# Nanobody mutations against a DUF4936 family protein

The target was a DUF4936 family protein from Polynucleobacter.

Target sequence: MTLYVYFKFFVSDHPMIAGSIREMQEQLLLEYPSLNCDLLKRPHADEEGRETWMEVYRGVASEPSQFIERLKELAFKNDLPQPRRNEIFISID

Starting nanobody (both chains numbered sequentially): EVQLVESGGGLVQPGGSLRLSCAASGRLSSNFISGWFRQAPGKGRELVASILNSGSLTYYPDSVEGRFTISRDNAKRMVYLQMNSLRAEDTAVYYCAATADSRKARAYVYWGQGTQVTVSS

Structure prediction before any mutation:
Amino acid sequence: MTLYVYFKFFVSDHPMIAGSIREMQEQLLLEYPSLNCDLLKRPHADEEGRETWMEVYRGVASEPSQFIERLKELAFKNDLPQPRRNEIFISID
Amino acid sequence: EVQLVESGGGLVQPGGSLRLSCAASGRLSSNFISGWFRQAPGKGRELVASILNSGSLTYYPDSVEGRFTISRDNAKRMVYLQMNSLRAEDTAVYYCAATADSRKARAYVYWGQGTQVTVSS
Repeated sequence: MTLYVYFKFFVSDHPMIAGSIREMQEQLLLEYPSLNCDLLKRPHADEEGRETWMEVYRGVASEPSQFIERLKELAFKNDLPQPRRNEIFISID
Repeated sequence: EVQLVESGGGLVQPGGSLRLSCAASGRLSSNFISGWFRQAPGKGRELVASILNSGSLTYYPDSVEGRFTISRDNAKRMVYLQMNSLRAEDTAVYYCAATADSRKARAYVYWGQGTQVTVSS
């Protein structure tokens, strides 16, 4: 199972966001020993100058709702851009 | 080749304390997590403490929080687990482990041989 979390924002509103997300992800990696994280973005901002970033989380299949609630808590603590959209995908097997 | 060697296990009475040590040799990445896991007979292996290689961030599950403390000495390449207020349910084989890369993949790929901790009257 893979969780995708994405959001749009003006970088000027959140100049330290990359560091904030990486610190959040490091804390989650300590709490979830099977977790794998990534941080991605679209190559270009939209017509209004907003960037789209995506967090990727793998290795939480046994407790996905608990992980999502913990992630929501940490995202609020770090003042990450809102709204955040969550999408869950599973392997076709 | 990375090797981890645990020591400090033994027999202790309920309410007692033990300090486990983990010596690391070989090349570790610049970004890794150290962890202590335990496995009781007939049970799955569970995480009981983890620490960033910098020492700036630690984690404990509820079952041991307030009783166990993980720490590290980077100059000596040591990781420690201080276990206080031990209970019978803490009886297990304790394993030191480390990840290869703290940023992208968190698979614990380096494991020690384990050290037995027995809490019994």

Every structure and effect on binding described here came from computation, not from experiment.

## K104S/R106P

We began in the binder's CDR3, where K104 grazed target N36 and C37, and R106 lay against target L29. The pair was predicted to improve binding, and this variant became the working design. S104 made no lasting contact, while P106 reached both L29 and N36. Proline may have stiffened the loop, though neither mutation was tested alone.

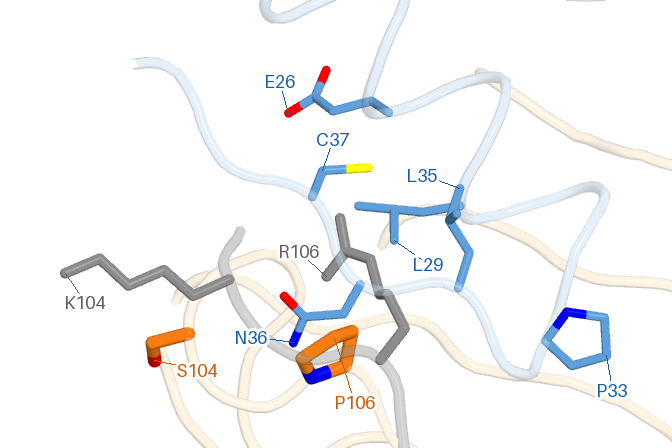
K104S/R106P near target L29, N36 and C37, with old side chains gray, new ones orange and target residues blue. Only one of the repeated predictions is pictured each time, with dashes for its possible hydrogen bonds; the text counts only contacts that most of the models share.

## L57H/Y108G

L57, in CDR2, rested on the target's helix at E26 and L30, while Y108, in CDR3, met target loop residue P33. Replacing both was predicted to be severely damaging. No reliable binding arrangement emerged, although losing an aromatic ring against proline was a plausible cost.

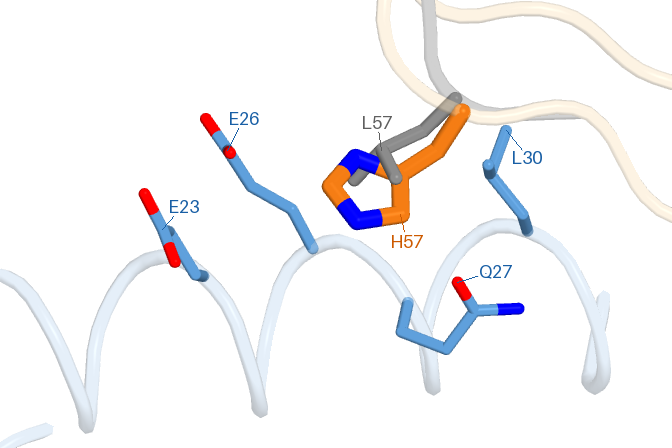
L57H, overlaid on the earlier pose, beside target E26, Q27 and L30.

## L52S/P106S

CDR2's L52 covered target E26 and L30, and P106 touched target L29 and N36. Two serines here were predicted to impair binding. S52 kept only E26, and S106 had no stable partner, suggesting that these small polar residues left the target's leucines less well covered.

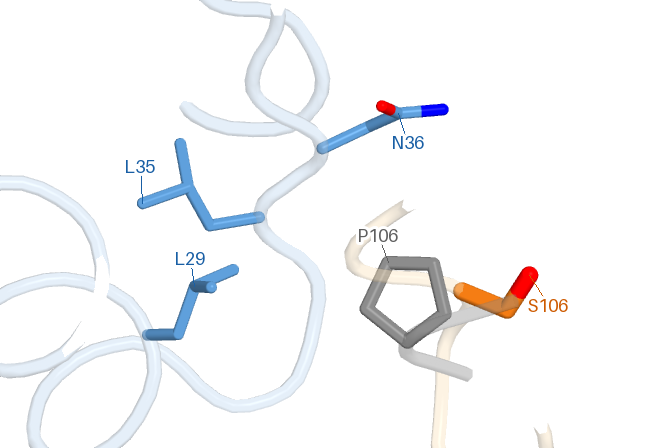
P106S near target L29, L35 and N36.

## L57Q/Y108F

This variant returned to L57, on target E26 and L30, and Y108, on target P33. The prediction was a large loss of binding. Phenylalanine preserved the ring, but with the complex poorly defined, the missing hydroxyl could not be separated from the glutamine as a cause.

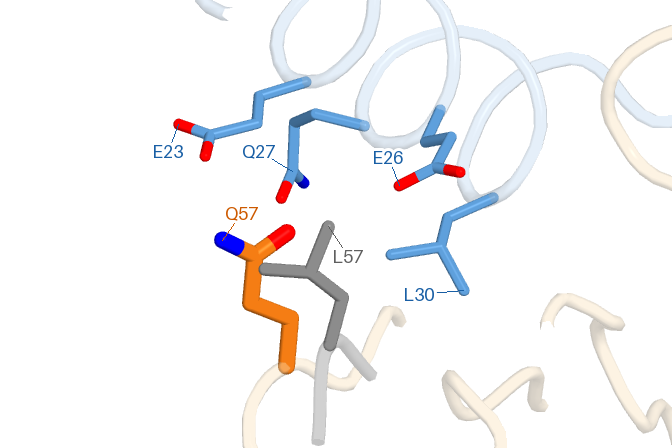
L57Q beside target E26, Q27 and L30.

## L57T/P106H

Next, L57, against target E26 and L30, changed along with P106, against target L29 and N36. Together the mutations were predicted to be highly damaging. T57 retained only L30, and H106 only L29. The thinner packing, or a looser CDR3 without proline, may have contributed.

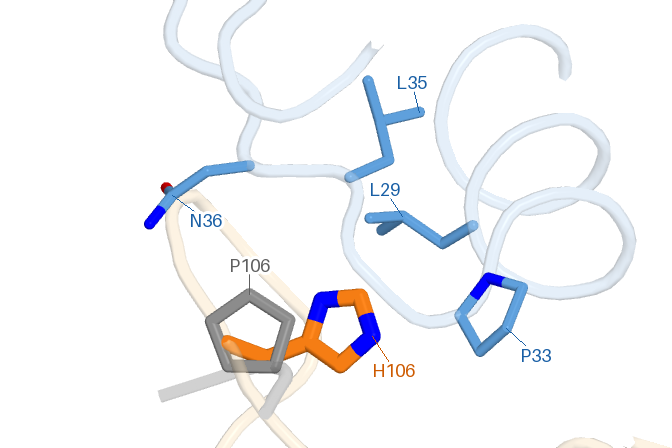
P106H near target L29, P33 and N36.

## S50K/Y108H

S50, in CDR2, sat against target L30 and hydrogen-bonded to its backbone, while Y108 contacted target P33. This combination was predicted to impair binding sharply. Its placement was uncertain, but a long, charged lysine would probably struggle to fit where serine did.

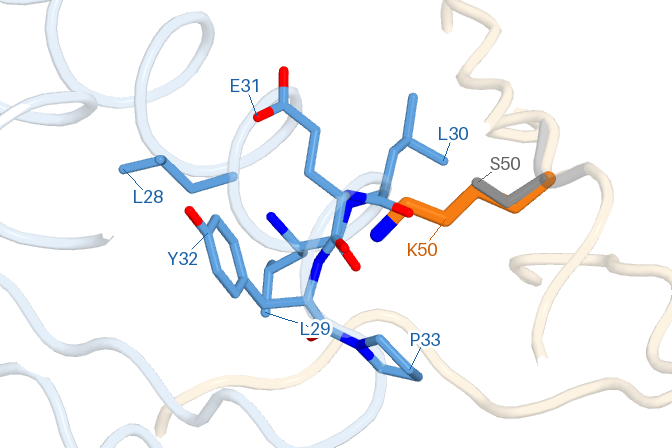
S50K, overlaid on the earlier pose, near target L29, L30 and E31.

## T58L/R103Q

CDR2's T58 only brushed target Q27 and L30, as CDR3's R103 did target R22 and C37. Mutating them was predicted to be very damaging, and no dependable pose was found. Such faint original contacts did not explain the loss.

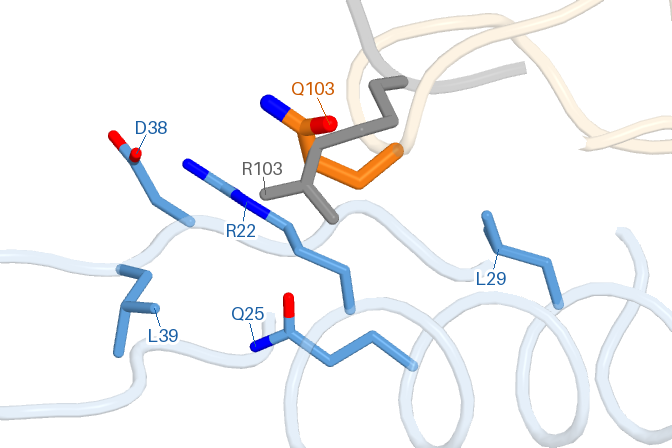
R103Q near target R22, Q25 and L29.

## Y59M/Y108L

Here two binder tyrosines changed: Y59, lying across target L30 and E31 from CDR2, and Y108, on target P33. Binding was predicted to be greatly impaired. The model settled on no clear arrangement; perhaps aliphatic side chains could not replace the broad, flat rings.

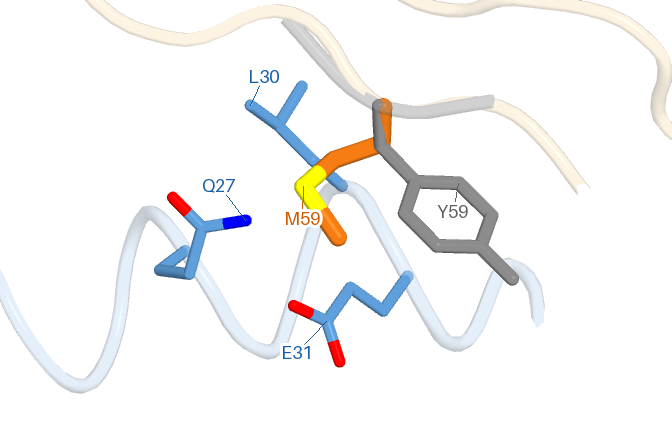
Y59M, overlaid on the earlier pose, beside target L30 and E31.

## R103Y/P106S

R103 lay at the fringe of target R22 and C37, and P106 leaned on target L29 and N36. The variant was predicted to be damaging. Y103 did pack against R22 and Q25 and hydrogen-bond to Q25, while S106 bonded to the backbone of target L35. Losing proline's rigidity or packing may have outweighed these gains.

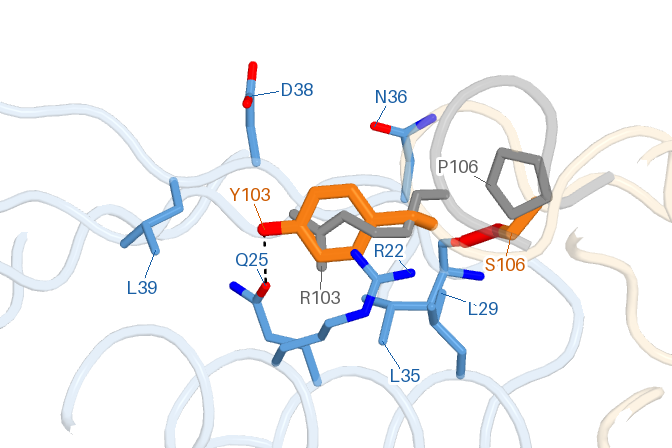
R103Y/P106S near target R22, Q25, L29 and L35.

## L57V/Y59L

Both mutations fell in CDR2, where L57 touched target E26 and L30, and Y59 touched target L30 and E31. They were predicted to impair binding severely. With no trustworthy pose, we could only infer that hydrophobicity alone was insufficient around L30.

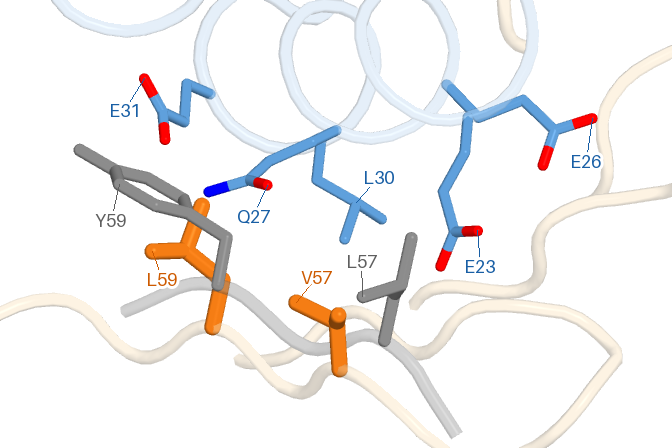
L57V/Y59L beside target E26, L30 and E31.

## I51L/Y108F

CDR2's I51 scarcely reached target L30, while Y108 rested on target P33. These conservative swaps were predicted to be strongly damaging, and the binder could not be placed with confidence. A second loss involving Y108F hinted that the hydroxyl mattered, though I51L might have disturbed the nanobody's own packing.

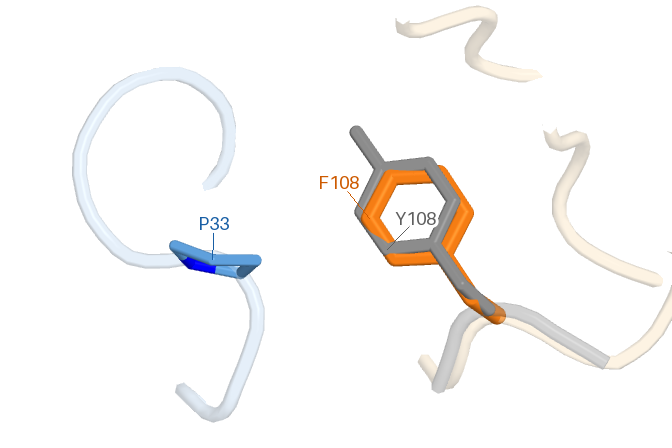
Y108F, overlaid on the earlier pose, beside target P33.

## L57I/S102N

L57 contacted target E26 and L30, and CDR3's S102 skimmed target L29. This pair was predicted to be tolerated, with essentially no change, so the working design stayed as it was. I57 exchanged E26 for target Q27 while keeping L30, and N102 settled against L29. The rearranged contacts seemed roughly equivalent.

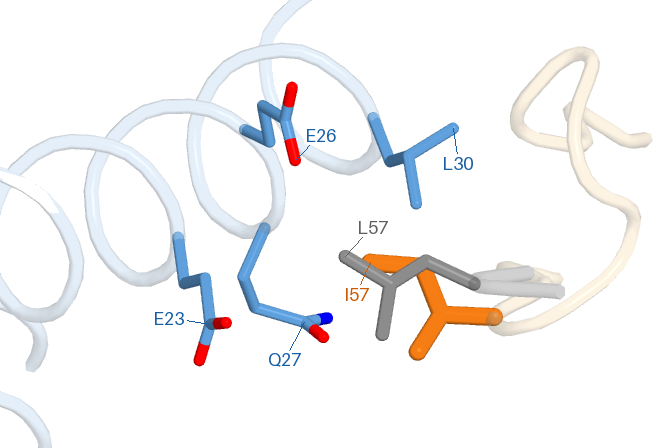
L57I beside target E26, Q27 and L30.

## L57G/R103Y

Now L57, on target E26 and L30, changed together with R103, loosely near target R22 and C37. The variant was predicted to be advantageous, and both mutations entered the working design. G57 hardly touched L30, but Y103 packed against target Q25 and C37 and hydrogen-bonded to Q25.

Tyrosine plausibly helped by supplying a ring and removing a positive charge near R22, this time with P106 intact. Evidently position 57 did not need a large hydrophobic side chain, so the earlier losses involving it might have come from the accompanying mutations.

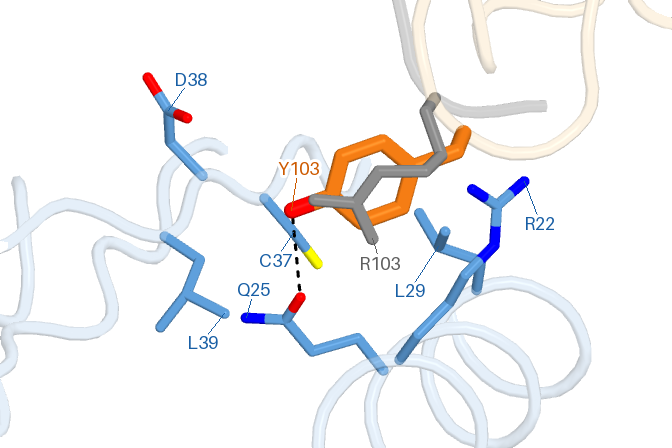
R103Y near target R22, Q25 and C37.

## T58N/P106Q

In this working design, T58 grazed target Q27 and L30, and P106 lay on target L29. Their replacement was predicted to impair binding heavily. N58 remained peripheral, Q106 formed a backbone hydrogen bond with target N36, and Y103 lost its packing on target C37. That remote loss suggested that proline had helped shape CDR3.

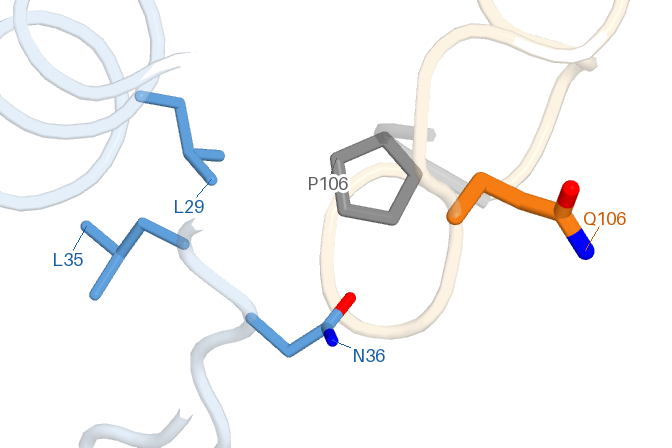
P106Q near target L29, L35 and N36.

## T99R/A107G

Neither T99 nor A107, both in CDR3, had a persistent contact with the target. Changing them was predicted to improve binding, and the variant became the working design. R99 lay along target L29 and hydrogen-bonded to the backbone of target P33 and L35. G107 lightly touched that same loop.

The pose also shifted. Y103 moved its hydrogen bond from target Q25 to E26 and gained packing on E26 and L29, while P106 left L29. Arginine likely suited this spot because its long stem could cover leucine while its tip reached backbone carbonyls. Glycine may have made room.

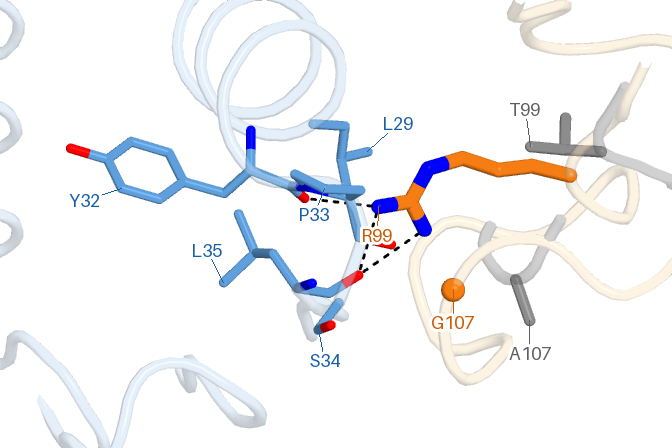
T99R/A107G near target L29, P33, S34 and L35.

## S50G/A105S

S50 still packed on target L30 and bonded to its backbone, while CDR3's A105 brushed target L35 and N36. These mutations were predicted to be damaging. G50 kept only a faint contact with L30, and S105 remained marginal. R99 gained a hydrogen bond to the backbone of target L29, which apparently did not compensate for losing the serine's.

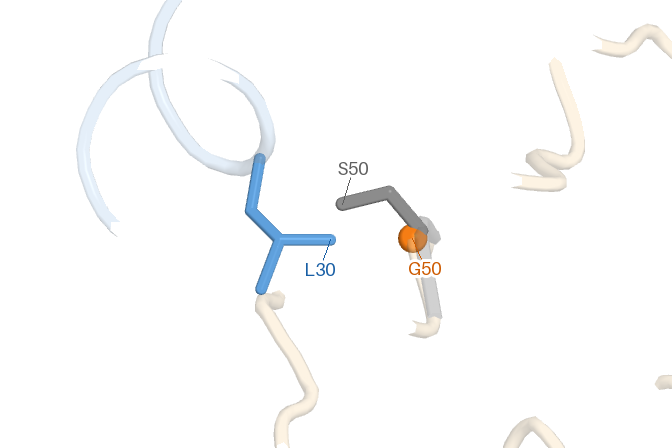
S50G beside target L30.

## The design and its target

The best design overall carried L57G/T99R/R103Y/K104S/R106P/A107G. It was predicted to bind far better than the start, with a confidently modelled interface.

Final sequence: EVQLVESGGGLVQPGGSLRLSCAASGRLSSNFISGWFRQAPGKGRELVASILNSGSGTYYPDSVEGRFTISRDNAKRMVYLQMNSLRAEDTAVYYCAARADSYSAPGYVYWGQGTQVTVSS

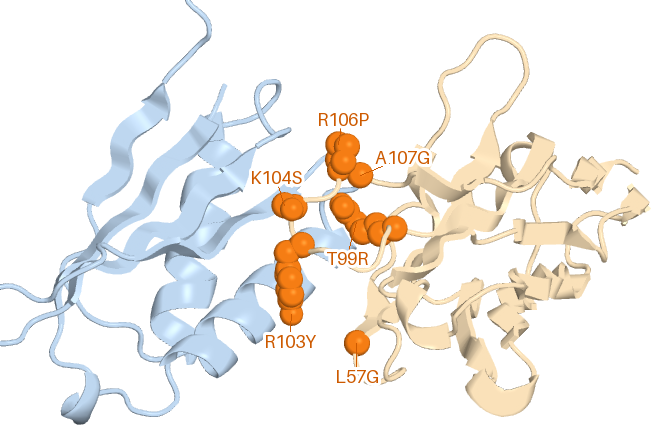
The final complex, with the target pale blue, the binder pale orange and side chains that differ from the start as orange spheres.

The predictions favored nonpolar cover for the target's helix around L29 and L30, supplied by binder F32 and I33 in CDR1 and by L52 and Y59 in CDR2. They also favored enclosing target P33 with framework F37 and L47 and CDR3's Y108.

For polar contacts, the models preferred binder residues that could reach the target's backbone: a small serine at 50 for L30, and a long arginine at 99 for P33 and L35. At 103 they favored tyrosine, which in the final model packed against target R22, E26, L29 and C37 and hydrogen-bonded to E26. The backbones of binder Y103 and S104 paired with target strand residue C37. Proline was preferred at 106, perhaps for loop shape, and glycine was accepted at 57 and 107.

The predictions argued against replacing Y59, Y108 or P106, shrinking L52, or enlarging or removing the side chain of S50. Variants that altered I51 or T58 also fared badly in the models, for unclear reasons. Because every mutation came paired with another, these remained inferences about individual positions.